The target was the acyl carrier protein/NADH dehydrogenase (ubiquinone) 1 alpha/beta subcomplex 1 from Paraburkholderia caballeronis.

Target sequence: MDAQSQPAPPLPQTVFDIVAMVLRCDAASLSSTTHLFNDLHVDSLNALEILIELEDAFAIEIGTDDAKKMQTLADVVALVTRMRAQPAQ

Starting nanobody, numbered sequentially along the chain: EVQLQASGGGLVQPGGSLRLSCAASGITSSIRAVSWYRQAPGKQREVVATIKSDGSPAYQDSVEGRFTISRDMAKNTVYLQMNSLKPEDTAVYFCNARLEGRLGVKYWGQGTQVTVSS

Predicted structure:
């Protein structure tokens, strides 16, 4: 029935929008070089919420080990791109 | 239909403790994540704690060390143990759940009032 409610959204703008939504900041202020921790001061909770929202938006599953490697928004885009190329096995 | 029931709120003195519960019913698949949010008067709702299906918890900085999120898989219930409560923790607390196989769908519970006042 409702196996997947969302189309495959465009990258990387959708990633920036999600991060901005969780952090309650302006997506227009974000770039691929923006650092989650150094620039946006993401804590462990915000990081987890970003992860969950990414999984929802792109219909992917991101493991804890992969999530730990996300430092910049470019890293996040690359991870999502990789996970979408490898659908759930 | 999927329903969440948040409970355990109340009036407590500063330094006290409360345990909130978020019980899920009408579930057709496993819970993927549960988050606790709170909203104080005149403020935006904010996420306080989250637990994923693998048991990994995360906390807002202001509550880390004082609050503990946990779950009982057999009861489909998530708990928020709140210790060392401060007046700043006064808010309506809400839970939401995300289910396996229902990506993009969030289920919200009714709020439960927590008041910390001397």
């Amino acid at each position: 029935m409702d196996a997947q409610s969302q189309p495959a959204p465009p990258l990387p703008q959708t990633v920036f929008d999600i991060v901005a939504m969780v952090l309650r900041c302006d997506a227009a202020s974000l770039s691929s070089t923006t650092h989650l921790f150094n620039d946006l001061h993401v804590d462990s909770l915000n990081a987890l919420e970003i992860l969950i929202e990414l999984e929802d938006a792109f219909a992917i599953e991101i493991g804890t080990d992969d999530a730990k490697k996300m430092q910049t928004l470019a890293d996040v885009v690359a991870l999502v791109t990789r996970m979408r190329a490898q659908p759930a096995q | 239909e999927v329903q969440l029931q948040a409970s355990g709120g109340g009036l407590v003195q500063p330094g006290g403790s409360l345990r909130l519960s978020c019980a899920a019913s009408g579930i057709t698949s496993s819970i993927r994540a549960v988050s606790w949010y709170r909203q104080a008067p005149g403020k935006q709702r904010e996420v306080v704690a989250t637990i994923k299906s693998d048991g990994s918890p995360a906390y807002q900085d202001s509550v880390e060390g004082r609050f503990t999120i946990s779950r009982d898989m057999a009861k489909n219930t998530v708990y928020l143990q709140m210790n060392s409560l401060k007046p700043e923790d006064t808010a309506v607390y809400f839970c939401n759940a995300r289910l396996e196989g229902r990506l993009g769908v969030k289920y919200w519970g009714q709020g439960t009032q927590v008041t910390v006042s001397s």

All structures and outcomes here were computed, not measured, and real binding may differ.

The first round tried Lys52Arg in the nanobody's CDR2, where lysine rested against target Leu48 and formed a salt bridge with Glu55. Predicted binding held steady. Arginine kept the bridge, lost the Leu48 packing and hydrogen-bonded to the backbone of target Ile62, apparently an even trade. Lysine stayed.

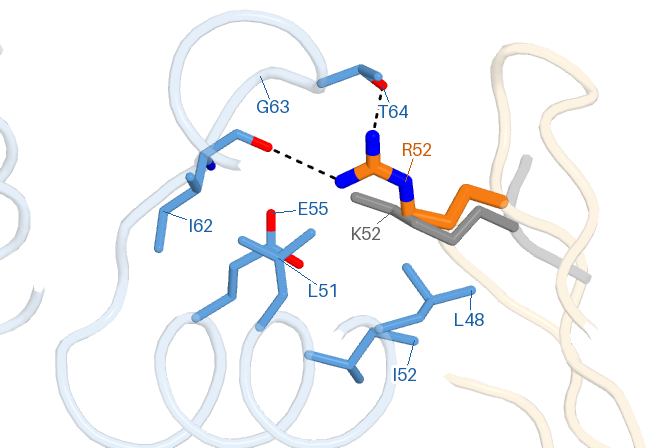
Lys52Arg near target Leu48, Glu55 and Ile62, with the old side chain gray, the new one orange and target residues blue. Only one of the repeated predictions is pictured each time, with dashes for its possible hydrogen bonds; the discussion ignores those that don't recur across predictions.

Next came Gly104Ile in CDR3, where glycine only grazed target Asp56. This seemed unfavorable to modelled binding, and no reliable pose emerged. The loop may need glycine's flexibility or small size.

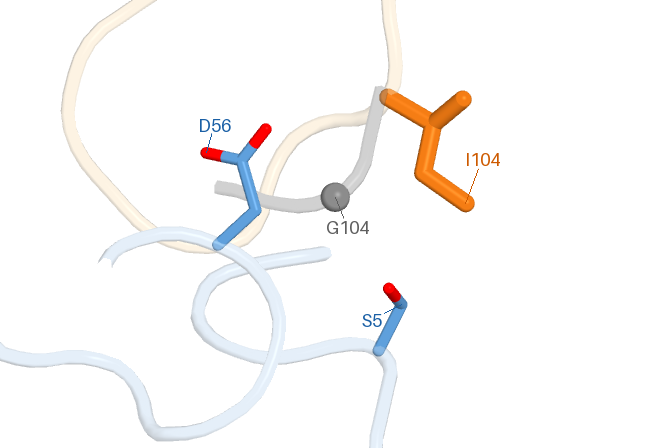
Gly104Ile laid onto the earlier pose, with target Ser5 and Asp56.

Arg98Asn changed a CDR3 arginine that lay against target Ile52 and paired with Glu53 and Asp56. In silico, affinity declined relative to the best design so far, and the variant could not be placed confidently. Short, neutral asparagine presumably could not replace arginine's reach and charge.

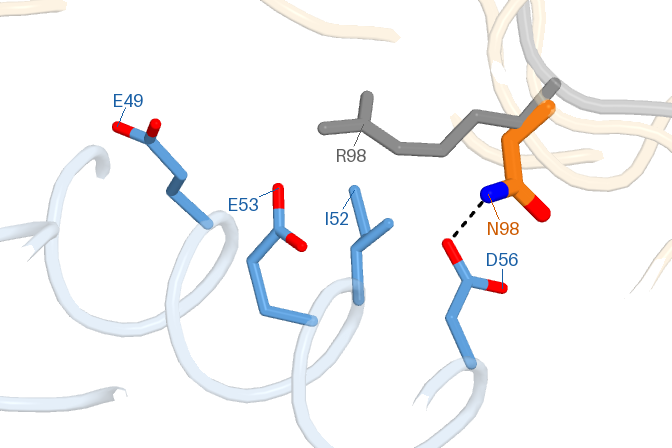
Arg98Asn with target Glu49, Ile52, Glu53 and Asp56.

Ala58Leu enlarged a CDR2 residue that sat against target Leu45. This binder was predicted to bind as strongly as the best design so far. Leucine leaned on target Leu48 instead, seemingly swapping one hydrophobic contact for another, and was not kept.

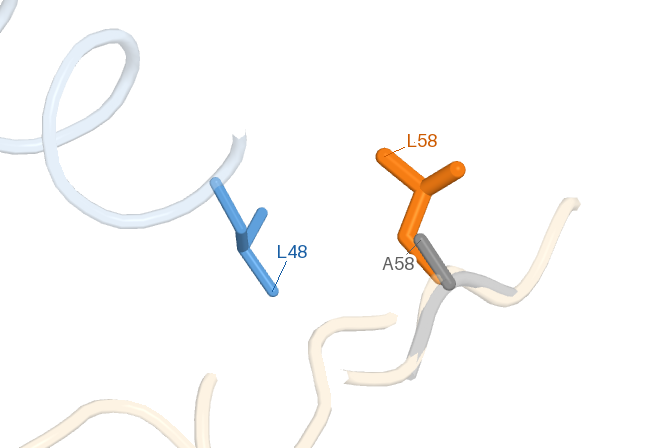
Ala58Leu beside target Leu48, with the old binder laid onto the new pose.

Tyr59Leu replaced the neighboring CDR2 tyrosine, which just brushed target Leu45. Computed binding was essentially unchanged. Leucine made the same faint contact, suggesting the side chain mattered little in this pose, and tyrosine remained.

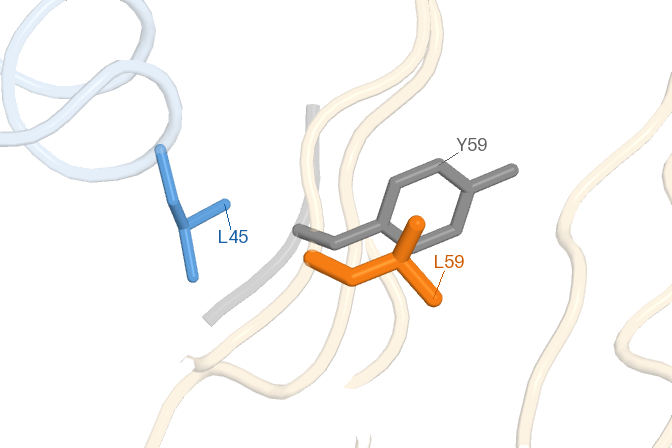
Tyr59Leu near target Leu45.

Thr50Ile altered a CDR2 threonine that contacted target Leu48 and hydrogen-bonded to Glu49. The replacement appeared to hurt predicted binding and left no dependable pose. Isoleucine is bulkier and has no hydroxyl for the glutamate, and either could have been responsible.

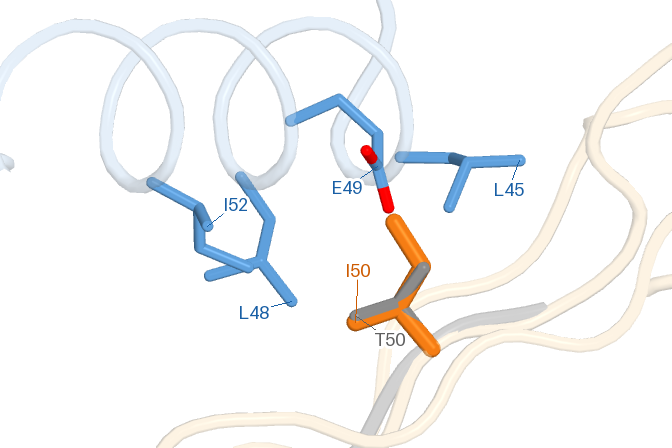
Thr50Ile laid onto the earlier pose, with target Leu45, Leu48, Glu49 and Ile52.

Glu100Lys reversed the charge of a CDR3 residue with no consistent target contact. Modelled affinity improved greatly, making this the best design so far. Lys100 formed a salt bridge with target Glu61, and the pose shifted. Binder Arg32 also reached Glu61 and packed against Glu55, while Ala33 met target Ile52. The bridges from binder Arg98 to Asp56 and Lys106 to Glu53 were lost, as was Val47's contact with target Glu49. Swapping a negative charge for a positive one probably suited this acidic surface.

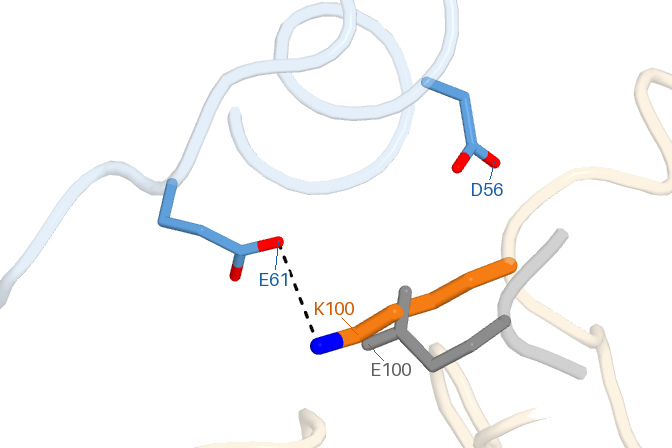
Glu100Lys with target Asp56 and Glu61, the old binder laid onto the new pose.

Tyr59Leu was then tried with Lys100 in place, where Tyr59's backbone hydrogen-bonded to target Ser44. This binder was expected to bind more weakly than the best design so far. Leucine only skimmed target Ser44 and Leu45. A few contacts appeared elsewhere, but the Lys100 bridge to target Glu61 and the Lys52 bond to target Ile62 disappeared. Tyrosine may have helped support the shifted pose.

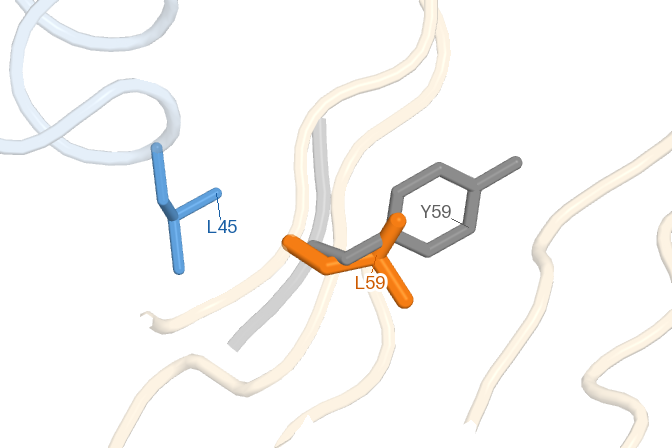
Tyr59Leu on the Lys100 design, near target Leu45.

Tyr59Ile put a different aliphatic residue at the same Ser44-facing position. Predicted binding fell sharply. The backbone hydrogen bond survived and binder Asp61 settled against target Asp43. Those like charges may have been unhelpful, but the contacts did not really explain so large a drop.

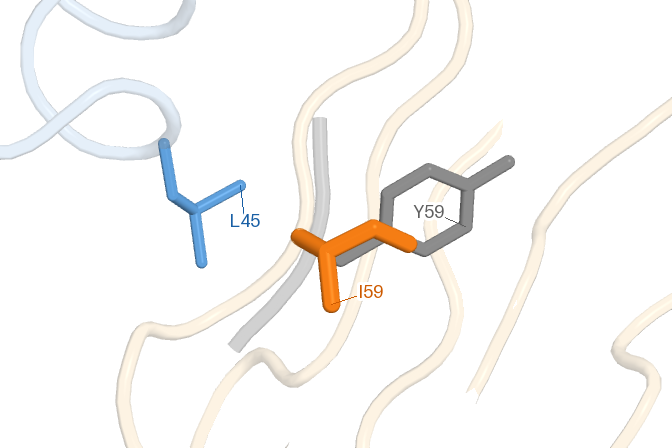
Tyr59Ile near target Leu45.

Lys52Phe replaced a lysine that now lay along target Leu48, Ile52 and Glu55, bridging to Glu55 and hydrogen-bonding to the Ile62 backbone. It seemed highly unfavorable to computed binding, and no trustworthy pose was found. Since arginine had been tolerated earlier, the position probably needed a flexible chain with a positive tip.

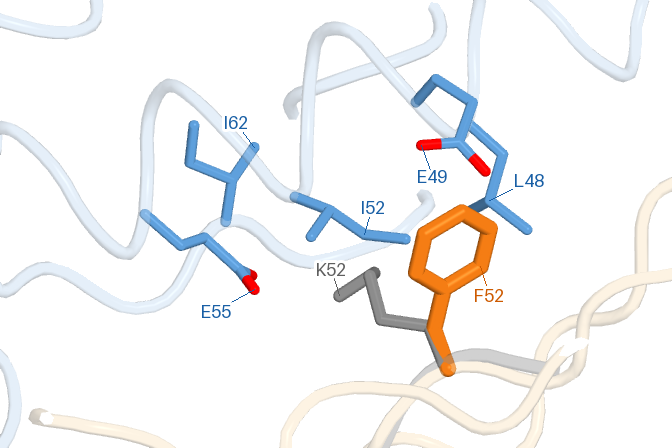
Lys52Phe laid onto the earlier pose, with target Leu48, Ile52, Glu55 and Ile62.

Asp54Ser changed a CDR2 aspartate in light contact with target Ile62, Gly63 and Thr64. In silico, affinity dropped far below the best design so far. Serine only grazed target Glu61. These contacts did not account for the result, though aspartate may have stabilized the CDR2 turn.

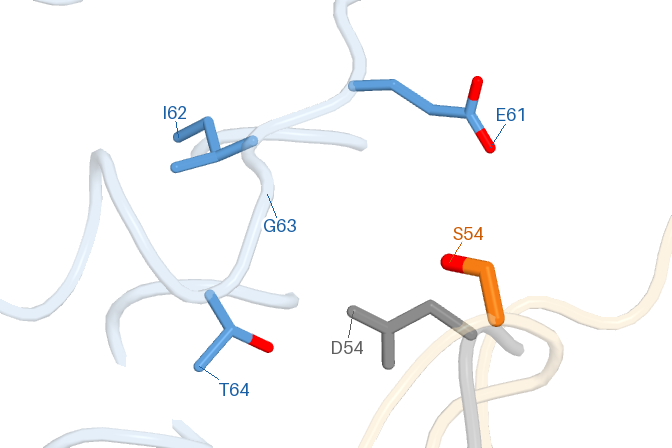
Asp54Ser beside target Glu61, Ile62, Gly63 and Thr64.

Thr50Leu returned to the threonine that touched target Leu48 and hydrogen-bonded to Glu49. This binder was predicted to bind much more weakly, and its pose was uncertain. As with isoleucine, a larger, purely hydrophobic side chain seemed a poor fit beside the glutamate.

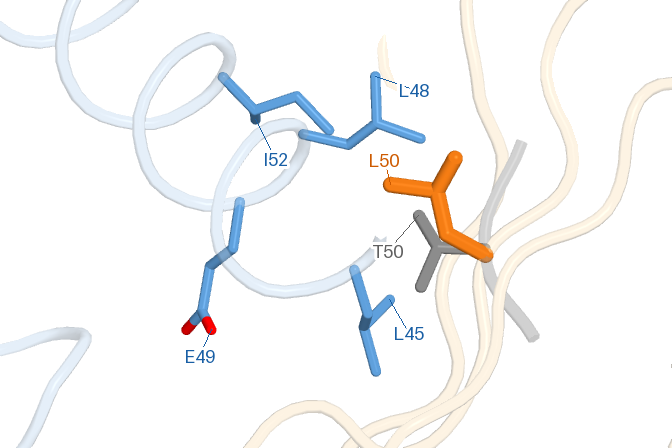
Thr50Leu with target Leu45, Leu48, Glu49 and Ile52.

Arg98Ile removed the arginine that by now paired with target Glu49 and Glu53 while resting on Ile52. Modelled binding declined. Isoleucine made only glancing contact with target Ile52, Glu53 and Asp56. Binder Lys106 regained its bridge to Glu53, but Ala58 lost target Ser44. Together with the asparagine result, this pointed to a need for length and positive charge.

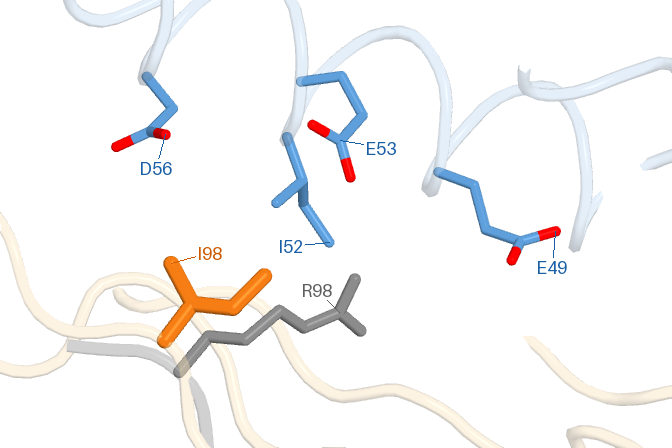
Arg98Ile with target Glu49, Ile52, Glu53 and Asp56.

Ala58Leu was retested with Lys100 present, where alanine nestled against target Ser44, Leu45 and Leu48. It appeared very damaging to predicted binding. Leucine retained only Leu48 and the pose moved, costing binder Arg32 its bridge to Glu61, Ala33 its contact with Ile52 and Val47 its contact with Leu45. The starting pose had tolerated leucine, but this snugger arrangement probably lacked room.

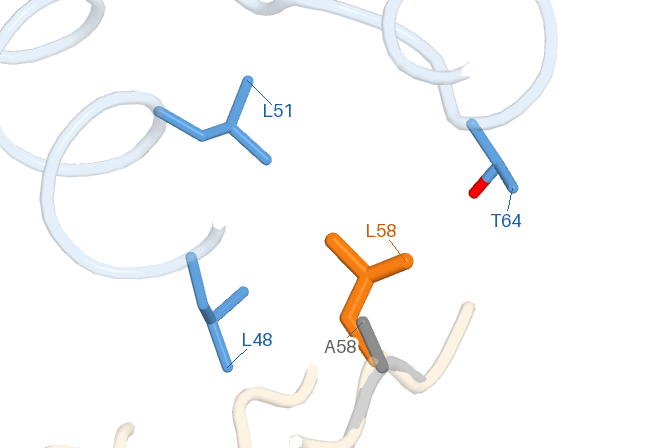
Ala58Leu with target Leu48, Leu51 and Thr64, the old binder laid onto the new pose.

Leu103Pro changed a CDR3 leucine that lay against target Asp56. Computed affinity improved, and the variant became the best design so far. Proline touched the same residue, so the contacts offered no explanation. Its ring may have stiffened the loop in a useful shape.

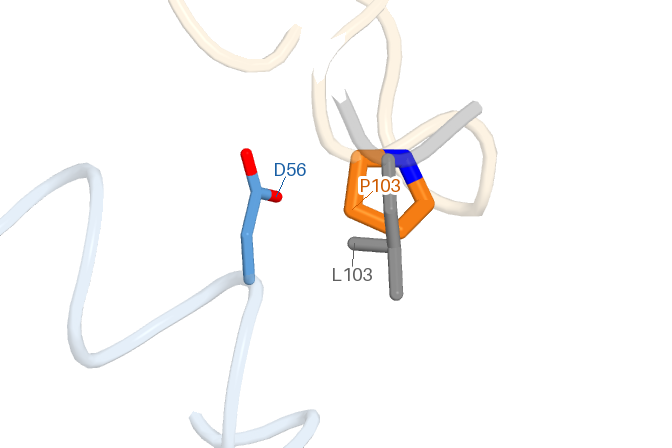
Leu103Pro against target Asp56.

On the design carrying Lys100 and Pro103, Arg32Asn replaced a CDR1 arginine that packed along target Ile52, Glu55 and Asp56 and formed salt bridges with Glu55, Asp56 and Glu61. This binder was expected to bind more weakly. Asparagine hydrogen-bonded to Glu55 and Asp56 but missed Glu61, and binder Lys52 and Ser56 lost their bonds to target Ile62 and Thr64. Neutral hydrogen bonds, including new ones from the framework to target Arg24, apparently could not make up for the lost charge and reach.

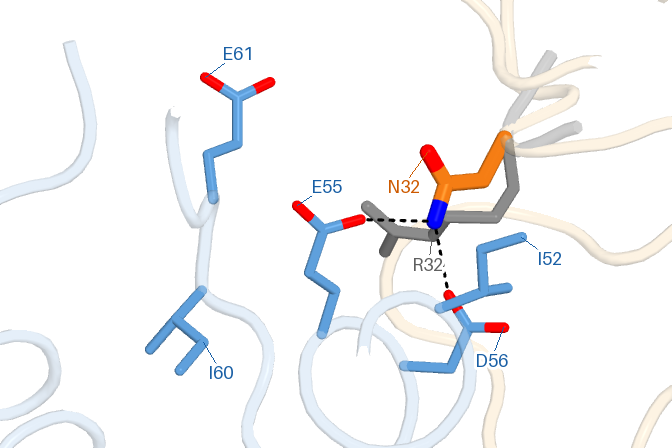
Arg32Asn with target Ile52, Glu55, Asp56 and Glu61.

Pro57Arg added a positive charge in CDR2, where proline scarcely met target Leu48. Predicted binding stayed level. Arginine also just brushed Leu48 and found no acidic partner. Hydrogen bonds gained to target Glu49 and Arg24 may have offset those lost to Thr64 and Ser44. Proline was kept.

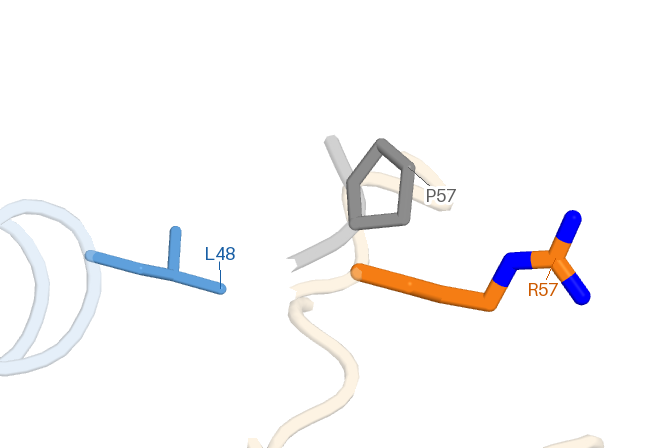
Pro57Arg near target Leu48.

The best design overall carried Glu100Lys and Leu103Pro. It was predicted to bind far better than the starting nanobody, with moderate confidence in its interface.

Final sequence: EVQLQASGGGLVQPGGSLRLSCAASGITSSIRAVSWYRQAPGKQREVVATIKSDGSPAYQDSVEGRFTISRDMAKNTVYLQMNSLKPEDTAVYFCNARLKGRPGVKYWGQGTQVTVSS

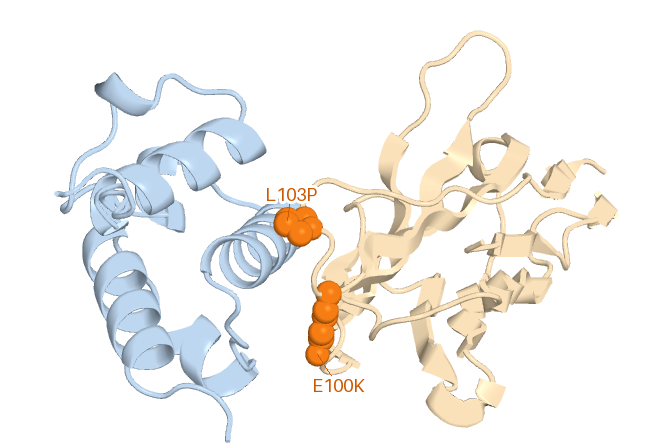
The final complex, with the target pale blue, the binder pale orange and the side chains that differ from the start as orange spheres.

The predictions favored long, positive side chains aimed at the target's acidic helix and adjoining loop. Binder Arg32 paired with Glu55, Asp56 and Glu61, Lys52 with Glu55, Arg98 with Glu49, and Lys100 with Glu61. The first three also packed against target Ile52. Neutral replacements at 32, 52 and 98 all lowered predicted binding, while an extra arginine without a partner, at 57, added nothing.

Around target Ser44, Leu45 and Leu48, the predictions favored compact binder residues, Thr50 and Ala58, with Val47 also touching Leu45. They preferred proline to leucine at 103, and supported keeping Asp54, Tyr59 and Gly104, whose value was not clear from side-chain contacts. The changes they argued against were an acidic residue at 100, loss of the paired positive charges, and larger hydrophobic side chains at 50 or, in the final pose, 58.